Biochemist: The target is a DUF4376 domain-containing protein from Phenylobacterium deserti, and the sequence shown may be one domain of it: MPQPFEAFRRRKLAEVNAAYAEYLAKGFPTAPFEGEPEPETLQCRHDTDRTNWISLQIACFATRDAGLEGELIPAPGIRCTSNRMYRITYGDALARLWVLFDQANAAQANFWRLKDAVRDCPTRQALNDIDLSEGWP
The binder is a 114-residue nanobody, numbered sequentially along the chain, which starts as: QVQLVESGGGLVQVGGSLRLSCVVSGSIFSTSVVGWYRQAPGKRREMVADIFNNGETSYAGSVKGRFTISRDNAKKTSYLQMNNVKPEDTGVYYCRLLNLSQYWGQGTQVTVSS

The predicted pose of the binder on its target:
Amino acid sequence: MPQPFEAFRRRKLAEVNAAYAEYLAKGFPTAPFEGEPEPETLQCRHDTDRTNWISLQIACFATRDAGLEGELIPAPGIRCTSNRMYRITYGDALARLWVLFDQANAAQANFWRLKDAVRDCPTRQALNDIDLSEGWP
Amino acid sequence: QVQLVESGGGLVQVGGSLRLSCVVSGSIFSTSVVGWYRQAPGKRREMVADIFNNGETSYAGSVKGRFTISRDNAKKTSYLQMNNVKPEDTGVYYCRLLNLSQYWGQGTQVTVSS
Repeated sequence: MPQPFEAFRRRKLAEVNAAYAEYLAKGFPTAPFEGEPEPETLQCRHDTDRTNWISLQIACFATRDAGLEGELIPAPGIRCTSNRMYRITYGDALARLWVLFDQANAAQANFWRLKDAVRDCPTRQALNDIDLSEGWP
Repeated sequence: QVQLVESGGGLVQVGGSLRLSCVVSGSIFSTSVVGWYRQAPGKRREMVADIFNNGETSYAGSVKGRFTISRDNAKKTSYLQMNNVKPEDTGVYYCRLLNLSQYWGQGTQVTVSS
């Protein structure tokens, strides 16, 4: 029983998964920290990374209610992919998390778009025409 | 190119009010977090307020209840309404635009006098 088209589709899906994983592995840029000229990146590769960031976000929201946005987050601070750590204010952390989630959500949206495109393709030629490099933020 | 221009600074009496503006050139405004920072002589620049593109705000404890940050995406402008000002509010106020990079204005001086 030949299913060369479905085998080809499964391979294309695997390539979409790999492209997404490769994109996430680069980390997400964050603006340079005060007094530091070098840019940094934040890891948000999977649910565990995202959950850790959400935990910080919850703390940032709690400081808003208490008027403590100008206080430093607890040591050791935000750890970047460089392994450098920065004790920044809760307010700055919240702003950076906003930017991080905006980028991470856009990447996930493109991942779903590509998977849907592969799932909905009617022909091998249509599958070949899907550009896996397109749409990443 | 992105440029930020602050205005509205000046001399204000203790207990008075002042409104600062930050006009941004560039479409990146609508997707960025806008912040106001201040720096007194001899001190580090400190956060005053942030406003996110969805309108949510965050304030330093020293200004909460007295200052209000707002934004008008159509005019690419952020405002900082400063009420009941105190001597410790004296300093240069900077607008910051935060996205994947950050951009700063040149600053506007606020001086609170008794």
Where does it sit?

Structural biologist: Mostly against helical parts of the target. In CDR2, F52 packs on the target's L94, A95 and W98, and E56 forms a salt bridge with its R64. In CDR3, the binder's R96 pairs with the target's D92, L98 packs on A95, R96 and V99, and L100 packs on Q103. Q102 reaches a target loop at A31 and P32. Both the structures and the verdicts on binding are computed from models of the two proteins together, not measured, so whether any of these designs really binds is unknown.

Biochemist: Trial 1 is N99Y, in CDR3. The asparagine only grazes the target's V99. What does tyrosine do?

Structural biologist: It is predicted to be helpful, so N99Y joins the parent. Y99 packs on the target's V99 and Q103 and hydrogen-bonds to D102. The likely reason is that tyrosine offers both an aromatic face and a polar hydroxyl, suiting a patch that is part greasy, part polar. Nearby, L100 moves its packing from Q103 to P29, and Q102 no longer packs on A31.

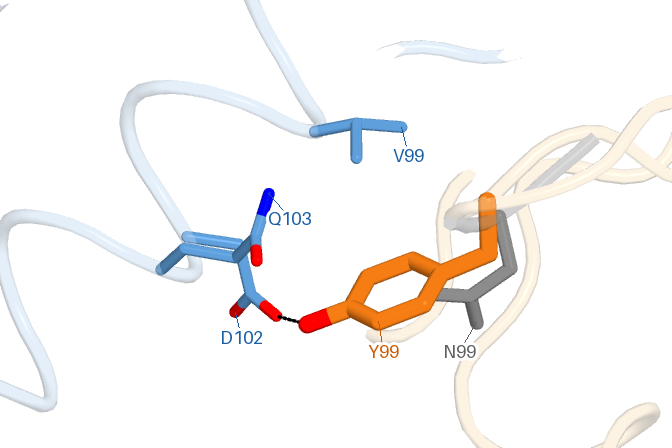
Close-up of N99Y with the target's V99, D102 and Q103; the old side chain is gray, the new one orange and the target's residues blue. The close-ups each come from a single predicted structure, whose polar contacts are dashed; a bond that most other predictions lack is treated as absent in the text.

Biochemist: Trial 2 is L100T, right beside it in CDR3. The leucine now packs on the target's P29. What happens with a smaller, more polar residue?

Structural biologist: The mutant is a better predicted binder and becomes the parent. The contacts don't explain why, since T100 packs on P29 just as L100 does. Perhaps a less greasy side chain suits this spot, but that is a guess from polarity alone.

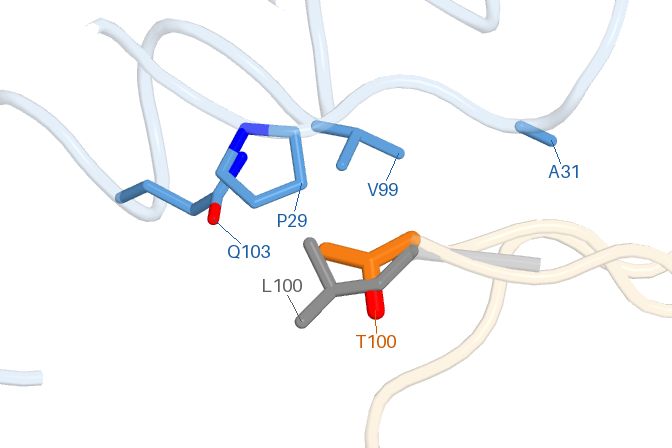
Close-up of L100T with the target's P29, A31, V99 and Q103.

Biochemist: Trial 3 moves to CDR1 with T31R. The threonine has no lasting contact with the target. Does a positive charge matter there?

Structural biologist: By prediction it is harmless, with no real change, so the parent stays as it is. R31 does form a salt bridge with the target's D102, as opposite charges would. One possible reading is that this pairing is worth little by itself, because D102 already has a partner in Y99.

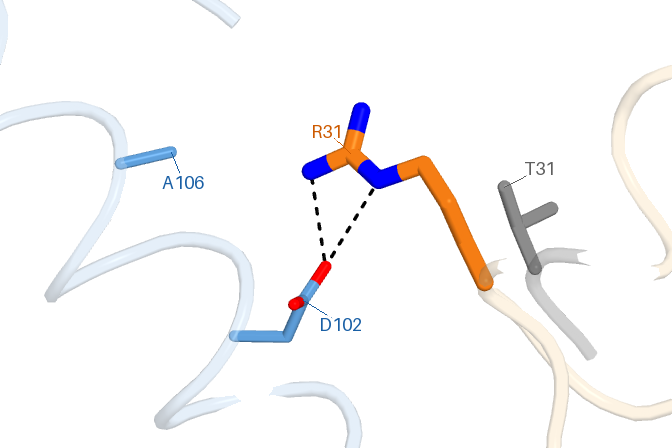
Close-up of T31R with the target's D102 and A106.

Biochemist: Trial 4 is S58D in CDR2. The serine lightly touches the target's R64 and L94. What does an acid do here?

Structural biologist: Again the predicted effect is neutral, and the parent is kept. D58 forms a salt bridge with R64 and packs on L94, while the framework residue M47 gains packing on E69. The charge match is sensible chemistry, yet the added contacts bring no predicted gain.

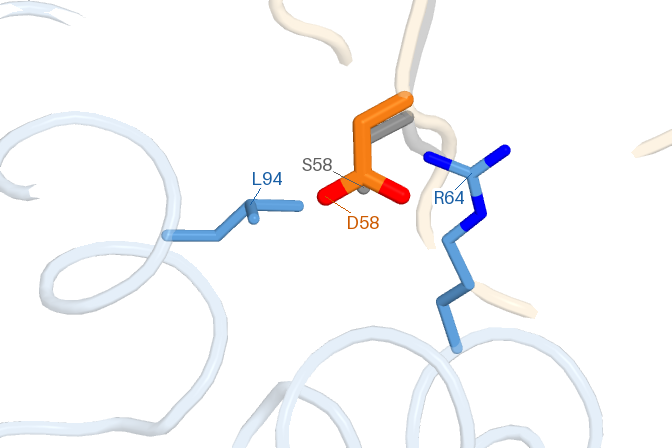
Close-up of S58D with the target's R64 and L94.

Biochemist: Trial 5 brings T31R back, joined to S101D in CDR3. S101 just brushes the target's A31. How does the pair fare?

Structural biologist: It is predicted to be harmless, about level with the parent, which doesn't change. R31 again pairs with D102. D101 touches A31 as lightly as the serine did, though T100 gains a backbone-to-backbone hydrogen bond with A31 and Q102 packs on that residue. These extra contacts don't show up as better predicted binding.

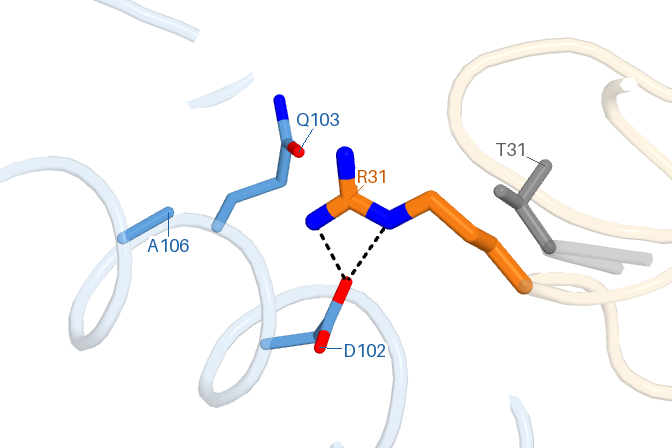
Close-up of T31R with the target's D102, Q103 and A106.

Biochemist: Trial 6 changes three CDR2 residues: E56D+S58Y+Y59F. In the parent, E56 lightly touches the target's R64 and W98, S58 touches R64 and L94, and Y59 touches R64 and E69. What comes of it?

Structural biologist: No real change is predicted, so the parent carries on. Y58 gains most, with a hydrogen bond to T63 and packing on R64, E69 and L94. Against that, D56 keeps only a light touch on W98, and F59 has no steady contact. Gains and losses may offset each other, but the three aren't tested apart in this trial.

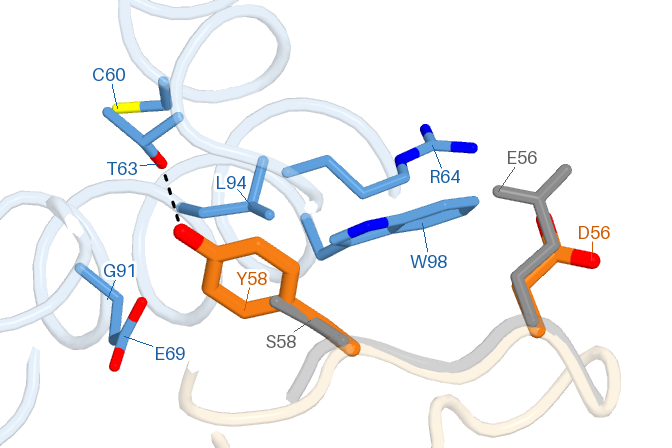
Close-up of E56D and S58Y with the target's C60, T63, R64, E69, G91, L94 and W98.

Biochemist: Trial 7 is S58D+Y59E+S101D: two CDR2 positions and one in CDR3, all of them in light contact with the target beforehand. What do three acids do?

Structural biologist: Together they make a better predicted binder, and all three enter the parent. D58 forms its salt bridge with R64 and packs on R64 and L94, and M47 packs on E69. E59 and D101 still make only slight contacts. S58D alone brings no predicted gain, so the benefit seems to need the company of Y59E, S101D or both, and the contacts don't say which.

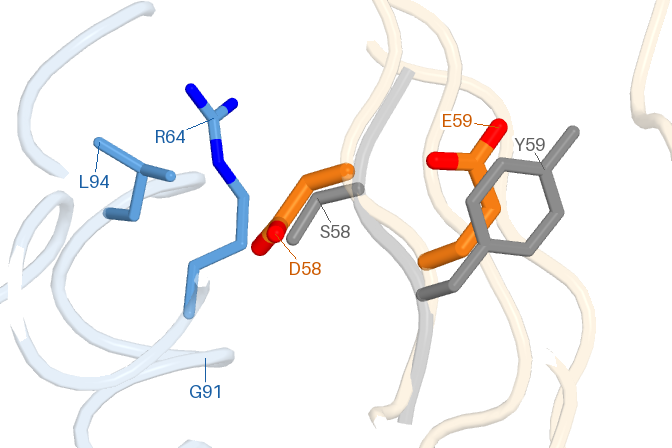
Close-up of S58D and Y59E with the target's R64, G91 and L94.

Biochemist: Trial 8 is I28T+T31R in CDR1. Neither residue has a steady contact in the parent. What changes?

Structural biologist: This pair is predicted to be helpful, and both mutations carry forward. R31 forms the salt bridge with the target's D102, and N53 in CDR2 now hydrogen-bonds to D102 too. T28 touches nothing steadily. T31R is neutral in an earlier parent, so the gain may come from I28T, from the pairing or from the changed background; I28T is never tried alone.

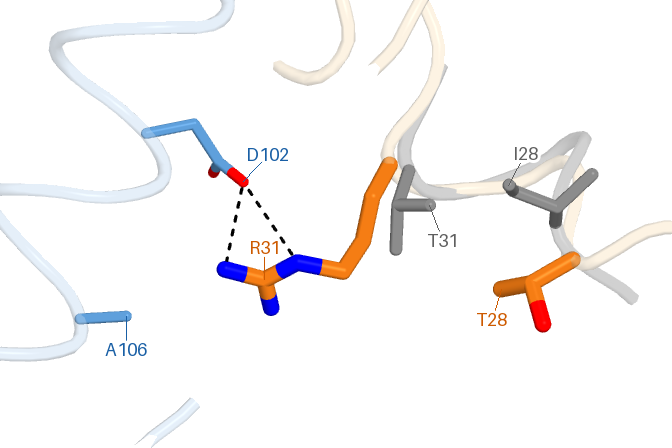
Close-up of I28T and T31R with the target's D102 and A106.

Biochemist: Trial 9 returns to CDR3 with Y99R+T100I. Y99 holds the target's V99, D102 and Q103, and T100 packs on P29. What follows?

Structural biologist: A poorer predicted binder, so the parent stands. R99 keeps only faint contact with A31 and V99, losing the aromatic packing and the hydrogen bond to D102. I100 still packs on P29. The lost tyrosine contacts are the visible damage, though the two mutations can't be separated.

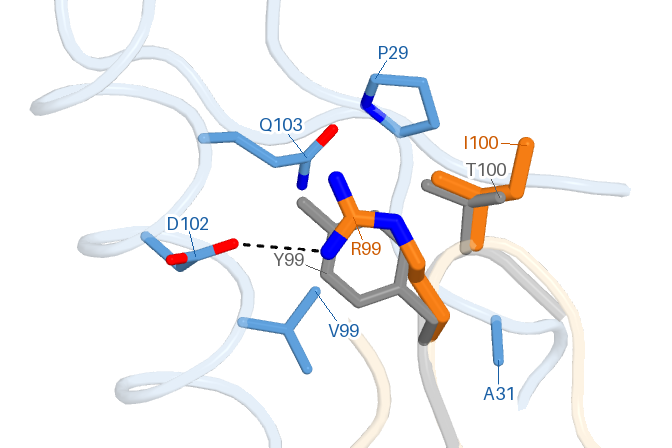
Close-up of Y99R and T100I with the target's P29, A31, V99, D102 and Q103.

Biochemist: Trial 10 is L98V, also in CDR3. The leucine packs on the target's A95, R96 and V99. Is valine close enough?

Structural biologist: This one is predicted to be strongly harmful, and the parent is kept. V98 merely grazes A31 and V99, probably because its side chain is shorter. F52 also loses its packing on A95, while V33 picks that residue up. The binder's R96 now lies close to the target's R96, and two like charges should repel.

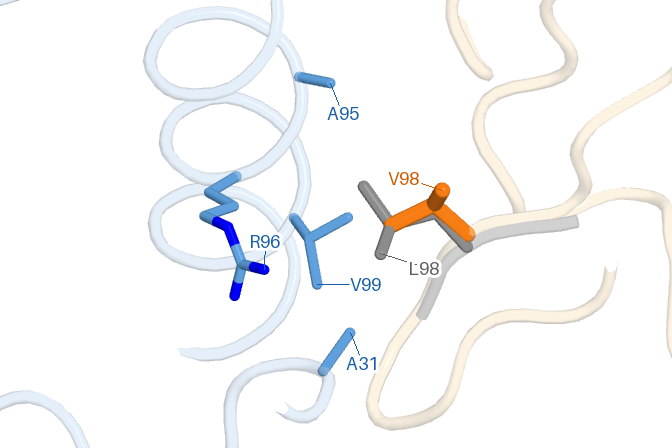
Close-up of L98V with the target's A31, A95, R96 and V99.

Biochemist: Trial 11 combines F52D in CDR2 with Y99V+T100N in CDR3. F52 packs on the target's L94, A95 and W98, and the other two make the contacts already described. What is the result?

Structural biologist: A much poorer predicted binder; the parent remains. The model can't place this variant reliably on the target, so there are no new contacts to compare. Putting a charged aspartate where an aromatic ring meets greasy residues is a plausible cause, but the blame can't be divided among the three.

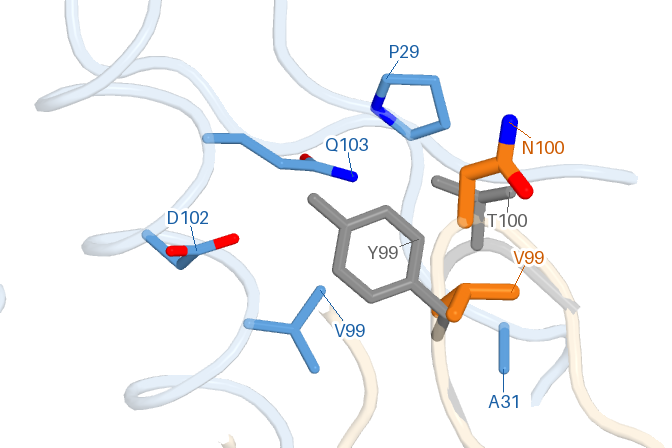
Close-up of Y99V and T100N with the target's P29, A31, V99, D102 and Q103.

Biochemist: Trial 12 is D50T+R96N+T100I. D50, in CDR2, lightly touches the target's G91 and A95. In CDR3, the binder's R96 pairs with D92, and T100 packs on P29. What now?

Structural biologist: The combination is predicted to be harmful, and the parent is unchanged. N96 has no charge to pair with D92 and makes no steady contact, nor does T50. I100 keeps its packing on P29. Elsewhere, D58 stops packing on L94 and A60 on E69. Losing the salt bridge may well matter, but this trial doesn't isolate it.

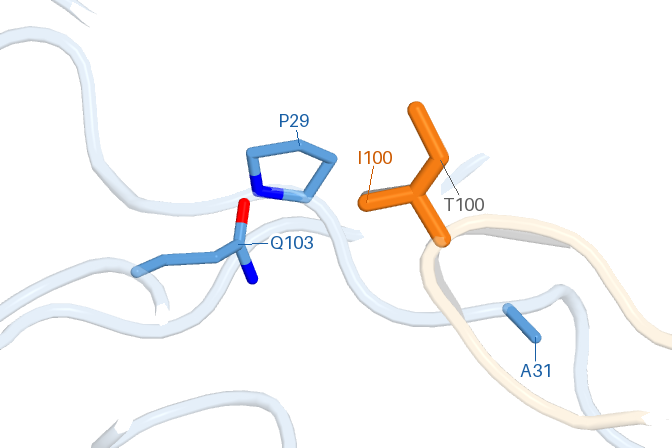
Close-up of T100I with the target's P29, A31 and Q103.

Biochemist: Trial 13 is D50P+D58G, both in CDR2. D58 holds the target's R64 by a salt bridge and packs on L94. What happens without either aspartate?

Structural biologist: The predicted harm is large, so the parent stays. Once more the model finds no dependable placement, and the new contacts can't be read. Glycine has no side chain to meet R64, and proline can stiffen a loop; either might contribute.

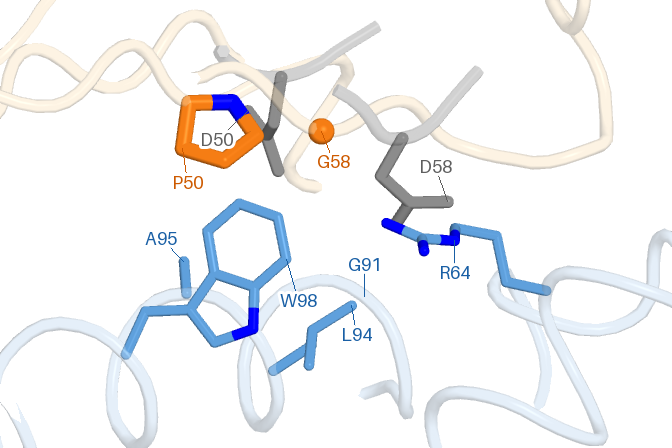
Close-up of D50P and D58G with the target's R64, G91, L94, A95 and W98.

Biochemist: Trial 14 tests position 58 alone, with D58I. Can a greasy side chain replace the acid?

Structural biologist: Not according to the prediction, which makes it a poorer binder than the parent. I58 still packs on R64 and L94, but the salt bridge is gone. An apolar side chain is probably a weak match for a charged arginine. Even so, the salt bridge can't be the whole story, since gaining it through S58D alone changes nothing.

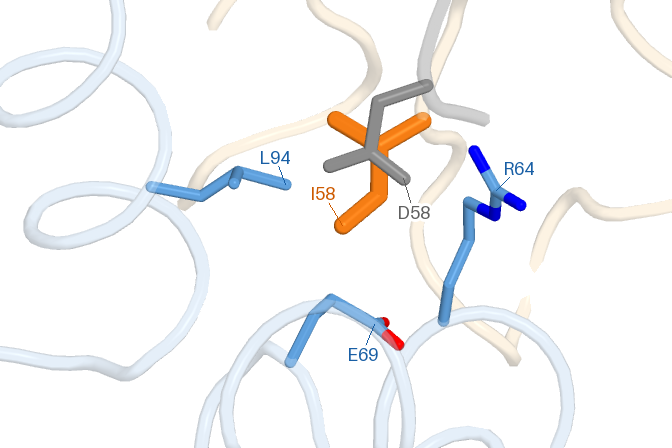
Close-up of D58I with the target's R64, E69 and L94.

Biochemist: Trial 15 is T57Y+E59M, still in CDR2. T57 lightly touches the target's R64, and E59 has no steady contact. Does the larger pair do anything?

Structural biologist: Little that counts: it is predicted to be harmless, and the parent holds. Residue 57 gains a hydrogen bond to R64, but through its backbone, not the tyrosine side chain. M59 brushes E69, and K64 hydrogen-bonds to the backbone of R64. The new side chains themselves add almost nothing.

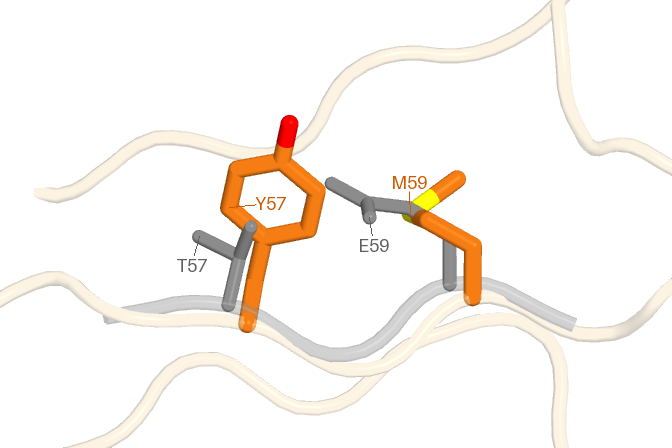
Close-up of T57Y and E59M, with no target residue close enough to be drawn.

Biochemist: Trial 16 is F52W, one aromatic for a larger one, at the CDR2 residue that packs on the target's L94, A95 and W98. How does it compare?

Structural biologist: It is a poorer predicted binder, and the parent keeps its phenylalanine. W52 packs on L94 and W98 but loses A95, and E56 loses its packing on W98. V33 and N53 gain packing on W98 without making up the difference. The bulkier ring is probably a worse fit here.

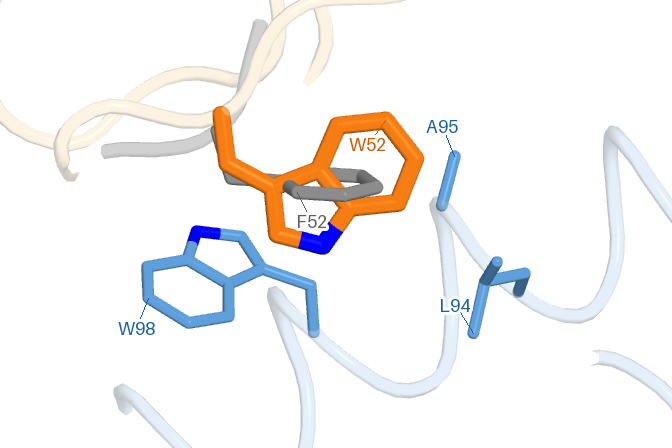
Close-up of F52W with the target's L94, A95 and W98.

Biochemist: Trial 17 is D50L, alone this time. Does leucine improve on the aspartate's light touch?

Structural biologist: No, it is predicted to be harmful, and the parent stays. L50 does pack on G91, but L98 loses V99, and the binder's R96 comes close to the target's R96. That like-charge contact may be part of the cost, along with the loss of a negative charge at position 50.

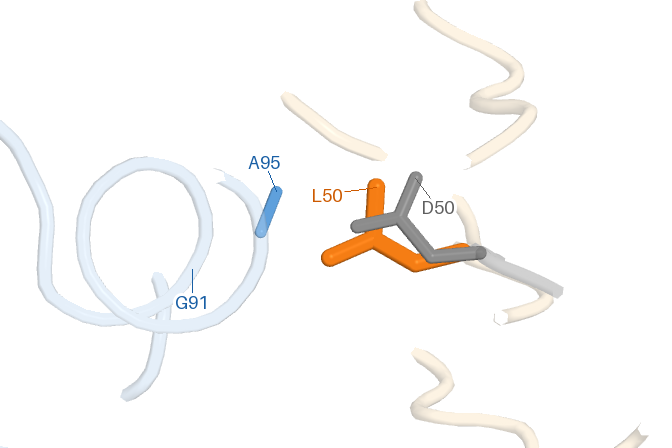
Close-up of D50L with the target's G91 and A95.

Biochemist: Which design is best overall, then?

Structural biologist: The parent from trial 8, carrying I28T+T31R+S58D+Y59E+N99Y+L100T+S101D. It is predicted to be a far better binder than the start, and its sequence is: QVQLVESGGGLVQVGGSLRLSCVVSGSTFSRSVVGWYRQAPGKRREMVADIFNNGETDEAGSVKGRFTISRDNAKKTSYLQMNNVKPEDTGVYYCRLLYTDQYWGQGTQVTVSS

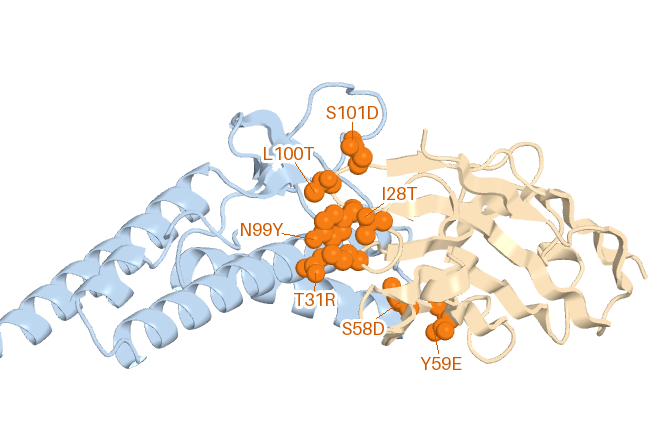
The whole final complex, with the target pale blue, the binder pale orange and the side chains that differ from the start shown as orange spheres.

Biochemist: What does this target want from a binder?

Structural biologist: The predictions favor a greasy core edged with matched charges. At position 98 they favor leucine, as even valine costs a lot. Position 52 wants phenylalanine against L94, A95 and W98; tryptophan does worse, and aspartate appears only in a failed combination. Position 99 favors tyrosine, which packs and hydrogen-bonds; it beats asparagine directly, while arginine and valine are tried only alongside other changes.

The charges call for more caution. The binder's R96 suits D92, though its loss is tested only in a mixture. An acid at 58 suits R64 and beats isoleucine, but matches serine when introduced alone. Arginine at 31 suits D102, yet helps only in the trial that also has I28T. Aspartate at 50 is worth keeping: leucine alone is worse, and threonine and proline both appear in poorer combinations. At 100, threonine beats leucine, for reasons the contacts don't show.

Positions 57 and 59 look more forgiving. The things to avoid are shortening L98, enlarging F52, putting greasy side chains at 50 or 58, and bringing the binder's R96 up against the target's own R96.